User: The target is the DUF3846 domain-containing protein from Gemmiger.

Target sequence: MNQNGEIRVLYVQPGKYPEEIKIPNTLETFQKYVCGSIESVRLDRDAYIICNDEGKLLPLPPNRLYGPTDFFAGPFLICGDGGEDLISLTDSQITKYEKKYHSPLIFLELYPKPITLKCTLELYAKCRGEEHQHDTQENEHDER

Starting nanobody, numbered sequentially: EVQLVESGGGLVQAGGSLRLSCVASGITLSSRLLAWYRQPPGNERDWVATIFFGLTALADSVKGRFTVSRDNAKNTLYLQMNSLEPEDTATYYCWDQRSQIWGQGTLVTVSS

Structure prediction before any mutation:
């Protein structure tokens, strides 16, 4: 537990590998990282996922699978279960959850159930055209 | 069926204290984002407090006077209101974000 009111968590973004970060344990910080209203989903007996409760409705980009038929949309955080509190992940939890969510996914189909491919950061960027999205001033001239 | 039932409202003198309760049925309150709102007579519903796990946030107008807490074993949300002022007079509602359900409300009247 960090004495500065920070907790050690995993940050999982669409198209990126999981990232161990230290963040203030506050409502505002969780809302910032998930890009909106927060909800919790139990990952296992020792951890929760904090994600956007409207992620599919906005929509945010699909991120990782949740069981065989569902998925998380948008960035999410993995936090330890302290009972009444969210707490830091242990080293073993970070290793386990980083492995579970390591590869970004390309979503070929979302419904009725997700169909995905594991990919590298480079392949994800090519498939999503993310390099072109960073060049907003040229959107009207790019007719391809 | 999801229900939230507030209680503990009443008439209290300025400077006094009240503790409101919100008992939930049909849902388990743990791990949910829960809130208190209040509606002063003739006005819109205002946010008062939020709780999510052990994290809380309070409206500026009530900071230092109100606290929000939860007893997961009793499936109950609380609002402790101290140093009450006449402008705290309102109907107080609890709210569950996931279900979007409101309670029926409990009236608090603070006399000068």
């Amino acid at each position: 537990m960090n004495q500065n009111g920070e907790i050690r968590v995993l940050y999982v973004q669409p198209g990126k590998y999981p990232e161990e970060i230290k963040i203030p344990n506050t409502l505002e910080t969780f809302q910032k990282y998930v890009c909106g209203s927060i909800e919790s989903v139990r990952l296992d007996r020792d951890a929760y996922i904090i994600c956007n409760d409207e992620g599919k409705l906005l929509p945010l980009p699909p991120n990782r699978l949740y069981g065989p038929t569902d998925f998380f949309a948008g960035p999410f955080l993995i936090c330890g279960d302290g009972g009444e509190d969210l707490i830091s992940l242990t080293d073993s939890q970070i290793t386990k959850y980083e492995k579970k969510y390591h590869s970004p996914l390309i979503f070929l189909e979302l419904y009725p159930k997700p169909i995905t491919l594991k990919c590298t950061l480079e392949l994800y960027a090519k498939c999503r055209g993310e390099e072109h999205q960073h060049d907003t001033q040229e959107n009207e001239h790019d007719e391809r | 069926e999801v229900q939230l039932v507030e209680s503990g409202g009443g008439l209290v003198q300025a400077g006094g204290s009240l503790r409101l309760s919100c008992v939930a049925s049909g849902i388990t309150l743990s791990s949910r984002l829960l809130a208190w709102y209040r509606q002063p007579p003739g006005n819109e519903r205002d946010w008062v407090a939020t709780i999510f796990f052990g994290l809380t946030a309070l409206a500026d107008s009530v900071k230092g006077r109100f606290t929000v807490s939860r007893d997961n074993a009793k499936n109950t949300l609380y609002l402790q209101m101290n140093s009450l002022e006449p402008e705290d007079t309102a109907t107080y509602y609890c709210w569950d974000q996931r279900s979007q359900i409101w309670g029926q409300g409990t009236l608090v009247t603070v006399s000068s």

Advisor: All structures and binding effects here are predicted rather than measured, and may be mistaken.

User: Does the nanobody bind more tightly with Phe53 to Tyr in CDR2?

Advisor: No, predicted binding is far weaker. Phe53 rests against the target's Ser40, Tyr48, Glu84, Asp85 and Leu86. The added hydroxyl may be hard to accommodate there, but the mutant has no reliable pose to confirm that. The starting design remains the current lead.

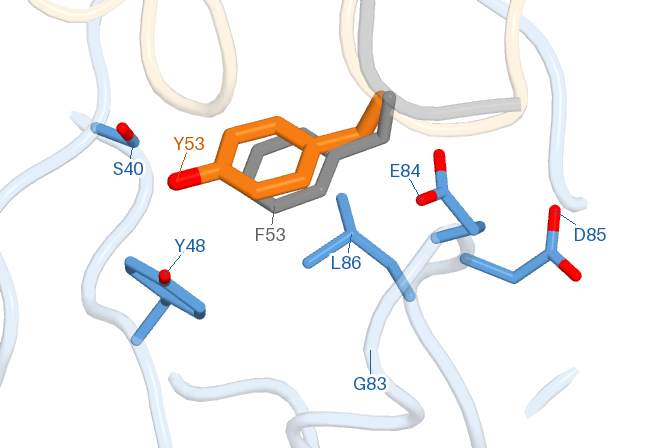
Phe53 to Tyr is overlaid on the earlier pose, with the old side chain gray, the new one orange and target residues, including Ser40, Tyr48 and Leu86, blue. Only one of the repeated predictions is pictured each time, with dashes for its possible hydrogen bonds; the description keeps to bonds found in a majority of the models.

User: Do Leu55 to His and Thr56 to Val, both in CDR2, reduce the hold on the target?

Advisor: Yes, the predicted hold is reduced, so neither is kept. Leu55 lies against the target's Asn25, Thr26, Leu27 and Phe30. Histidine hydrogen-bonds to Asn25 but leaves Leu27 and Phe30, while Val56 loses threonine's faint touch on Leu27. Lost hydrophobic contact is a plausible cause, though the mutations cannot be separated.

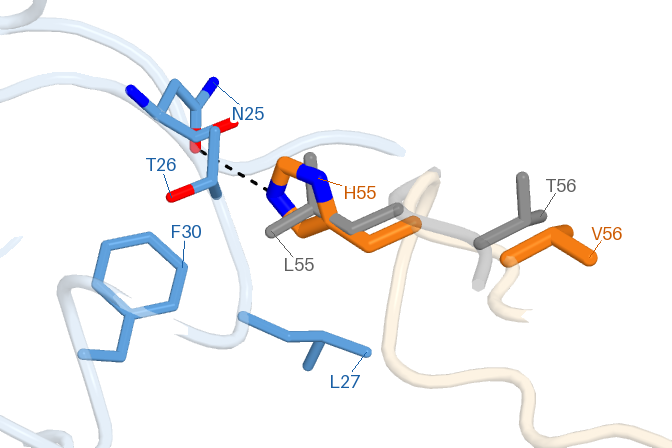
Leu55 to His and Thr56 to Val are shown with target Asn25, Thr26, Leu27 and Phe30.

User: Would Phe53 to Tyr together with Thr56 to Val tighten or loosen the grip?

Advisor: Loosen it, in the prediction. The nanobody adopts a different pose, with Tyr53 against the target's Leu123 and Lys126 and Val56 grazing its Leu117. The move fits the idea that tyrosine suits the original site poorly. The current lead stands.

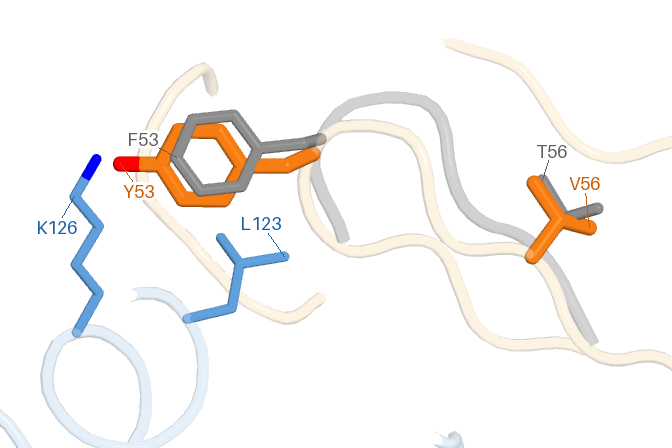
Phe53 to Tyr and Thr56 to Val appear by target Leu123 and Lys126, with the old binder overlaid on the new pose.

User: Does the Ser31 to Gly mutant, in CDR1, bind more tightly than the current lead?

Advisor: No, computed binding is essentially unchanged, and the mutant is not adopted. Glycine gives up serine's contact with target Tyr48 but keeps the backbone hydrogen bond to target Ser40, which suggests that the side chain contributes little.

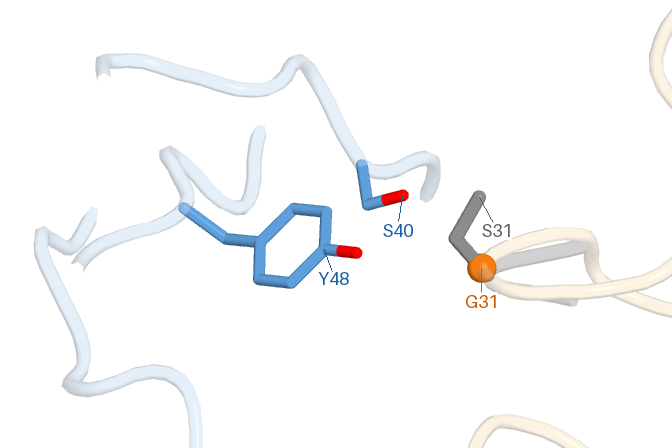
Ser31 to Gly is shown beside target Ser40 and Tyr48.

User: Does Leu33 to Met, in CDR1, weaken the hold?

Advisor: No, the modelled hold is about the same. Both side chains sit against target Ile38, and methionine seems to offer a comparable hydrophobic surface. Leu33 stays.

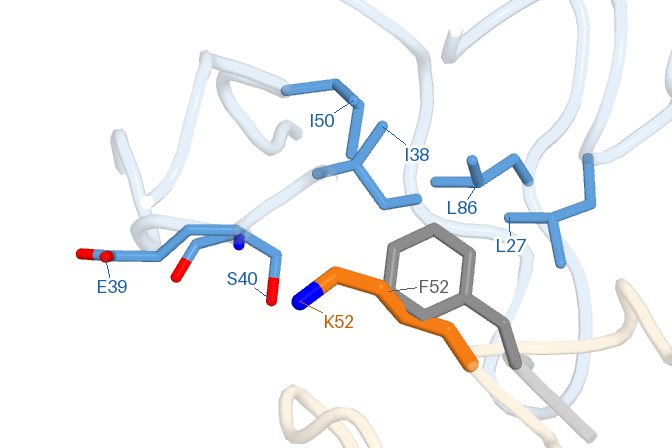
Leu33 to Met is shown near target Leu27 and Ile38.

User: Would Phe52 to Lys, in CDR2, tighten or loosen the grip?

Advisor: It is predicted to loosen it greatly. Phe52 nestles among the target's Leu27, Ile38, Glu39, Ser40 and Ile50, whereas the mutant cannot be placed with confidence. Burying a charge in that largely hydrophobic patch is probably costly. Phe52 stays.

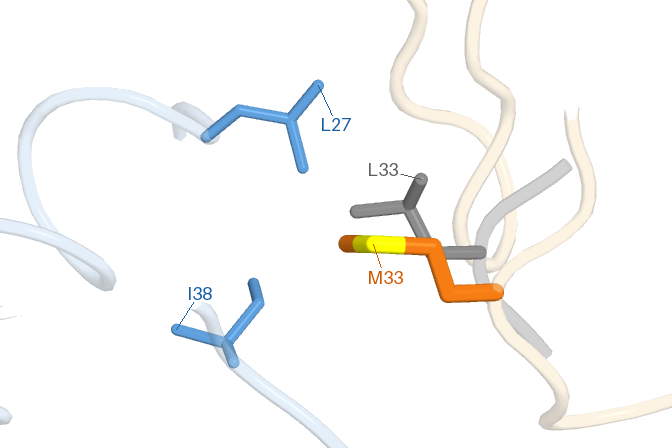
Phe52 to Lys is shown among target Leu27, Ile38, Glu39, Ser40 and Ile50.

User: Does combining Phe52 to Trp with Leu55 to Met give tighter binding?

Advisor: No, predicted binding is much the same, so the current lead stands. Trp52 keeps the target's Leu27, Ile38 and Ile50, trading Glu39 and Ser40 for Phe30 and Leu86. Met55 retains leucine's partners, and the binder's Gly54 gains a backbone hydrogen bond to target Asp85. The site appears to tolerate this other pairing of aromatic and hydrophobic side chains.

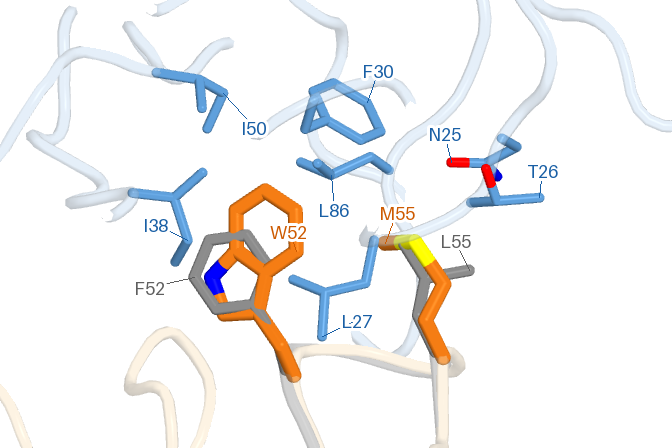
Phe52 to Trp and Leu55 to Met are shown with target Asn25, Leu27, Phe30, Ile38, Ile50 and Leu86.

User: Does Leu55 to Pro reduce the hold?

Advisor: No, the predicted hold becomes firmer, and this mutant is now the current lead. Proline keeps the target's Asn25, Thr26 and Leu27, while target Phe30 now meets the binder's Phe52 instead. The binder's Gly54 shifts its backbone hydrogen bond from target Glu84 to Asp85, and Glu84 rests against binder Asn72 rather than Phe53. Proline restricts the backbone, so it may settle CDR2 into a shape that fits better.

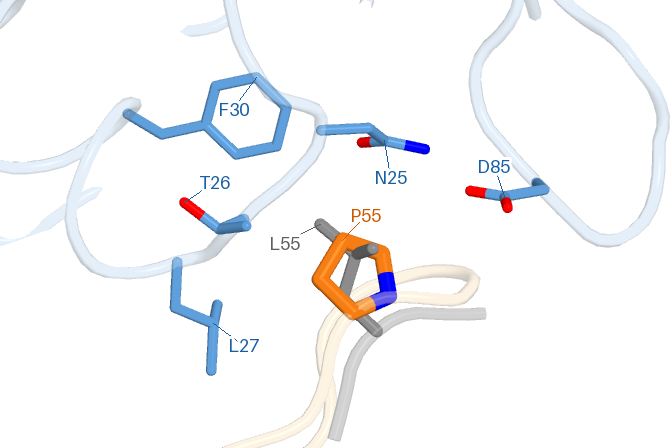
Leu55 to Pro is shown with target Asn25, Thr26, Leu27, Phe30 and Asp85.

User: Would Leu33 to Thr tighten or loosen the grip?

Advisor: Loosen it sharply, by prediction, so Leu33 is retained. Leucine covers target Ile38, and with threonine no dependable pose emerges. Since methionine is tolerated here, threonine is probably too short or too polar for that contact.

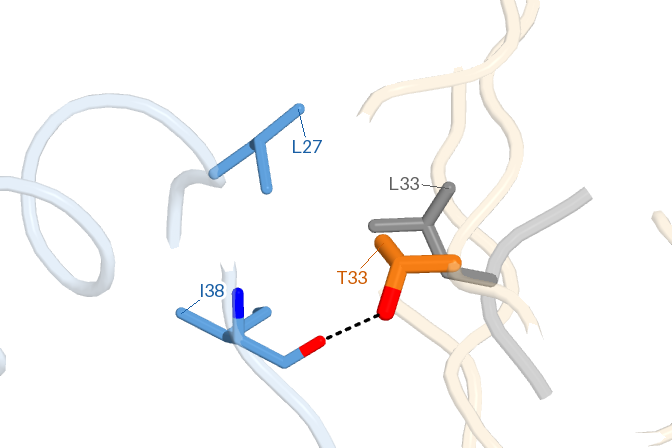
Leu33 to Thr is shown near target Leu27 and Ile38.

User: Does a mutant with Ser31 to Gly and, in CDR2, Ala57 to Asp bind more tightly?

Advisor: Yes, it is predicted to bind more tightly, and both mutations join the current lead. Gly31 again keeps the backbone bond to target Ser40 and loses target Tyr48. Asp57, like alanine, only brushes target Leu27. These contacts do not explain the gain. Gly31 alone is neutral in the starting design, but that lacks Pro55, so neither mutation can take sole credit.

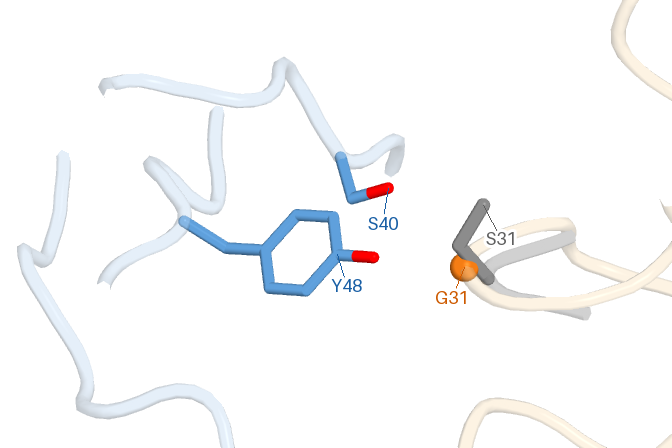
Ser31 to Gly is shown with target Ser40 and Tyr48.

User: Do Phe53 to Met and Thr56 to Met reduce the hold?

Advisor: Yes, the computed hold is greatly reduced, and both are dropped. Met53 still meets the target's Tyr48, Asp85 and Leu86 but loses Ser40. Met56 makes no lasting contact where threonine grazes target Leu27, and binder Phe52 loses target Glu39. A flexible chain may replace the flat ring poorly, though either mutation could contribute.

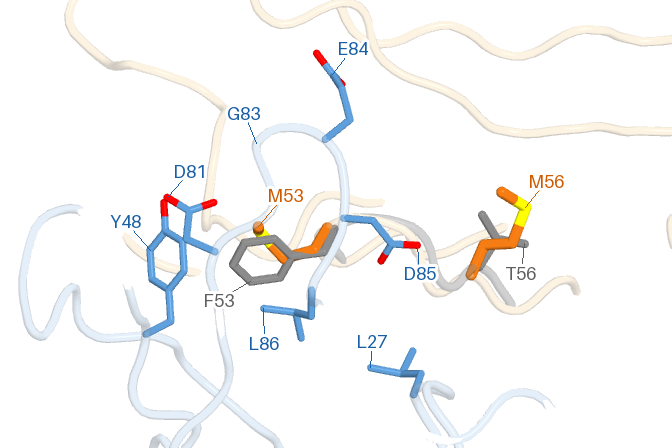
Phe53 to Met and Thr56 to Met are shown with target Leu27, Tyr48, Asp85 and Leu86.

User: Would Ser30 to Tyr, in CDR1, tighten or loosen the grip?

Advisor: Tighten it, according to the prediction, so Tyr30 enters the current lead. Serine scarcely reaches target Tyr48. Tyrosine lies against the target's Tyr48, Asp81, Gly83 and Glu84, and hydrogen-bonds to Asp81 and the backbone of Gly83 and Asp85. The binder's framework Asn72 also gains a bond to the Gly83 backbone. The ring seems to fill unused space while bringing its hydroxyl to polar partners.

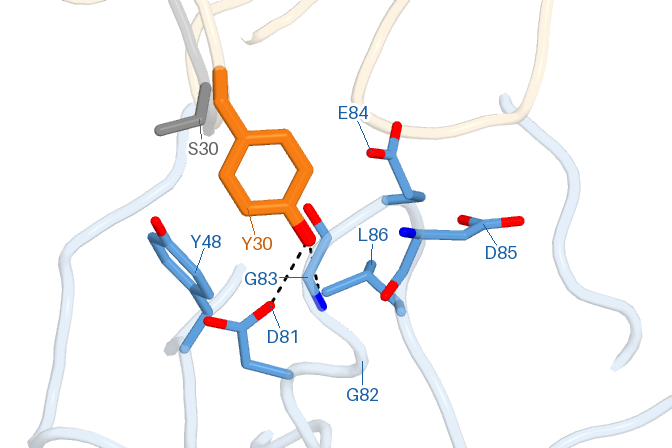
Ser30 to Tyr is shown with target Tyr48 and the stretch from Asp81 to Leu86.

User: Does the Phe52 to His mutant bind more tightly than the current lead?

Advisor: No, binding is expected to be far weaker, and Phe52 stays. Its ring contacts the target's Leu27, Phe30, Ile38, Glu39, Ser40 and Ile50, while the histidine mutant has no trustworthy placement. Taken with lysine and tryptophan, this suggests that the patch needs hydrophobic bulk that a small polar ring cannot supply.

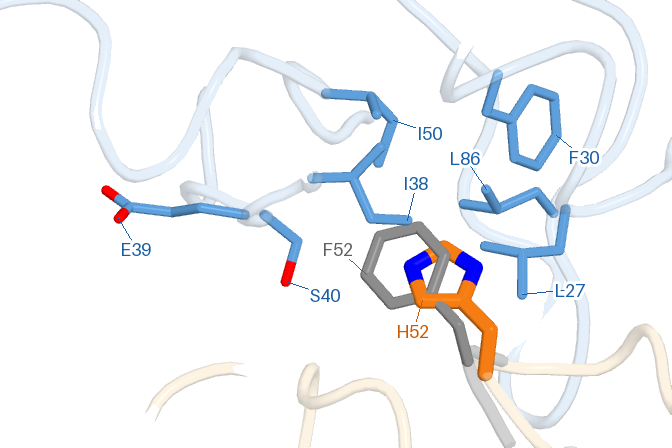
Phe52 to His is shown among target Leu27, Phe30, Ile38 and Ile50.

User: Do Tyr30 to Ser and Pro55 to Leu together reduce the hold?

Advisor: Yes, the predicted hold falls steeply, so the current lead stands. Ser30 loses tyrosine's whole network around target Tyr48 and Asp81. Leu55 reclaims target Phe30 from binder Phe52, binder Gly54 switches back from target Asp85 to Glu84, and binder Thr50 loses target Leu27. Each mutation undoes an earlier gain, so both probably contribute.

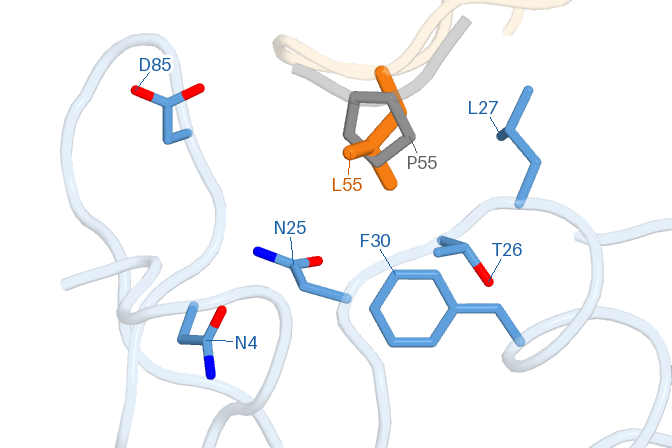
Pro55 to Leu is shown with target Asn25, Thr26, Leu27, Phe30 and Asp85.

User: Would Tyr30 to Ser with Gln97 to Glu, in CDR3, tighten or loosen the grip?

Advisor: The modelled grip is far looser, and neither is kept. The Tyr30 contacts vanish again. Gln97 hydrogen-bonds to the target's Ser37 and Ile38 backbone, whereas glutamate loses those bonds and puts a negative charge beside target Asp53. The binder's Arg70 and Asn72 also lose their bonds to the target backbone at Glu84 and Gly83. Repulsion may add to the cost of removing tyrosine, but its share is unknown.

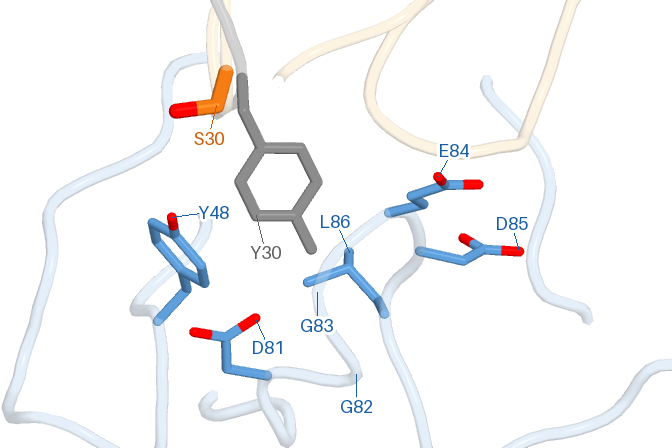
Tyr30 to Ser is shown with target Tyr48 and Asp81 through Leu86.

User: Does the nanobody bind more tightly with Phe53 to Gly and Gly54 to His?

Advisor: No, predicted binding is much weaker, leaving the current lead unchanged. Phe53 touches the target's Ser40, Tyr48 and Leu86, and Gly54 bonds through its backbone to target Asp85. The mutant finds no convincing pose. Removing the ring may leave a gap, and histidine may crowd the loop.

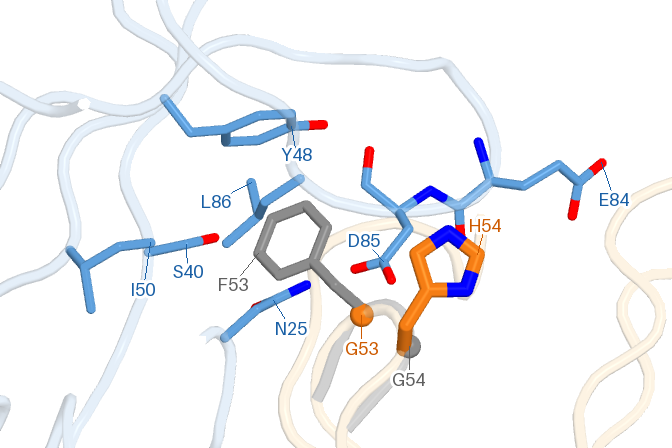
Phe53 to Gly and Gly54 to His are overlaid on the earlier pose, near target Ser40, Tyr48, Asp85 and Leu86.

User: Does Pro55 to Trp lessen the hold?

Advisor: Yes, the computed hold is far weaker, so Pro55 stays. Tryptophan keeps proline's partners, hydrogen-bonds to target Asn25 and reaches the target's Phe30, Ile38 and Leu86. However, binder Leu33 loses target Ile38, and binder Thr50 and Phe52 lose target Leu27. The bulky ring appears to make its contacts at its neighbours' expense.

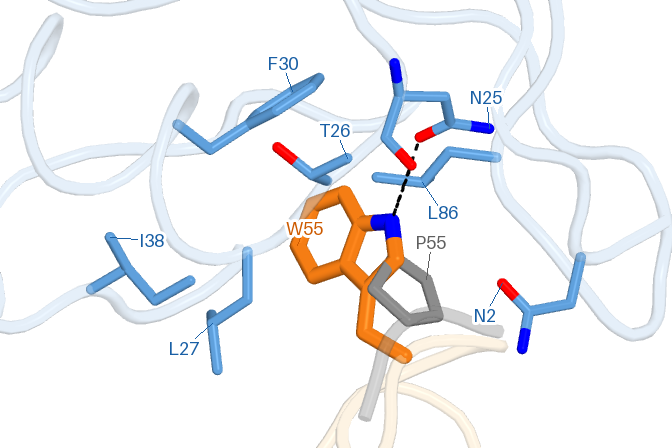
Pro55 to Trp is shown with target Asn25, Leu27, Phe30, Ile38 and Leu86.

User: Would Tyr30 to Gln tighten or loosen the grip?

Advisor: It is predicted to loosen it, and Tyr30 stays. Glutamine hydrogen-bonds to the target's Tyr48 and Gly83 backbone but lacks the ring's packing and the bonds to target Asp81 and Asp85. Binder Asn72 also loses its bond to Gly83. Polar groups alone apparently cannot replace tyrosine.

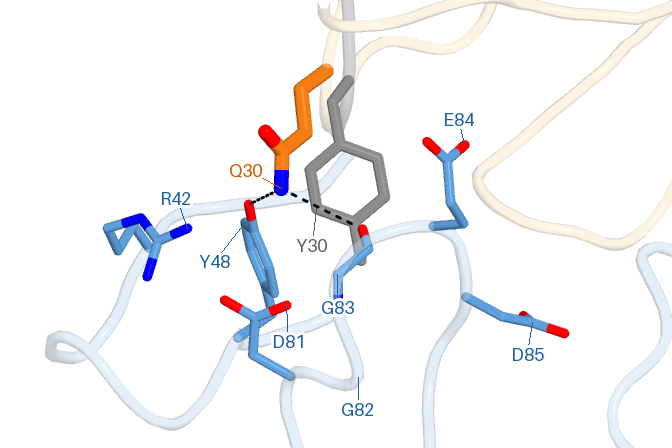
Tyr30 to Gln is shown with target Tyr48, Asp81, Gly83 and Asp85.

User: Which design is best overall?

Advisor: The one carrying Ser30 to Tyr, Ser31 to Gly, Leu55 to Pro and Ala57 to Asp. It is predicted to bind far better than the start, with a confidently modelled interface.

Final sequence: EVQLVESGGGLVQAGGSLRLSCVASGITLYGRLLAWYRQPPGNERDWVATIFFGPTDLADSVKGRFTVSRDNAKNTLYLQMNSLEPEDTATYYCWDQRSQIWGQGTLVTVSS

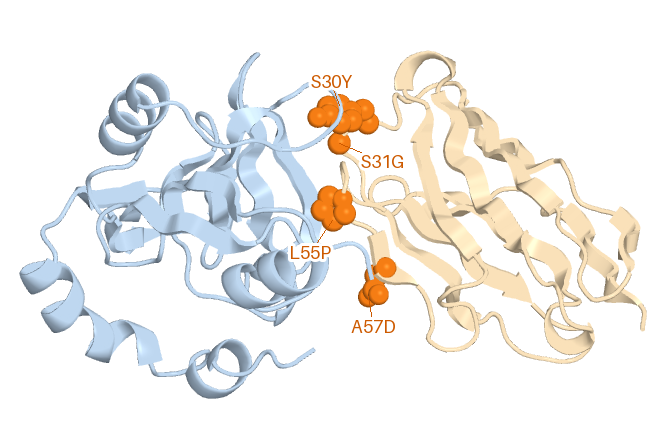
The whole final complex is shown with the target pale blue, the binder pale orange and the side chains that differ from the start as orange spheres.

User: What does this target want from a binder?

Advisor: The predictions favor hydrophobic cover for the target's Leu27, Phe30, Ile38 and Ile50. That means a large aromatic at binder position 52, phenylalanine or possibly tryptophan, supported by leucine or methionine at 33. They favor phenylalanine at 53 against target Tyr48 and Leu86, and tyrosine at 30 to both pack and hydrogen-bond along target Asp81 to Asp85.

Backbone shape seems to matter too. Proline is preferred at binder position 55, and glycines at 31 and 54 suffice for backbone bonds to target Ser40 and Asp85. The binder's Gln97 and Arg98 bond to the target backbone at Ile38 and Ser40, and its Arg70 and Asn72 at Glu84 and Gly83, although no mutant isolates their value.

The predictions disfavor lysine or histidine at binder position 52, threonine at 33, an added hydroxyl at 53, tryptophan at 55 and loss of the ring at 30. Less certainly, they argue against removing the ring at 53 or placing a negative charge beside target Asp53.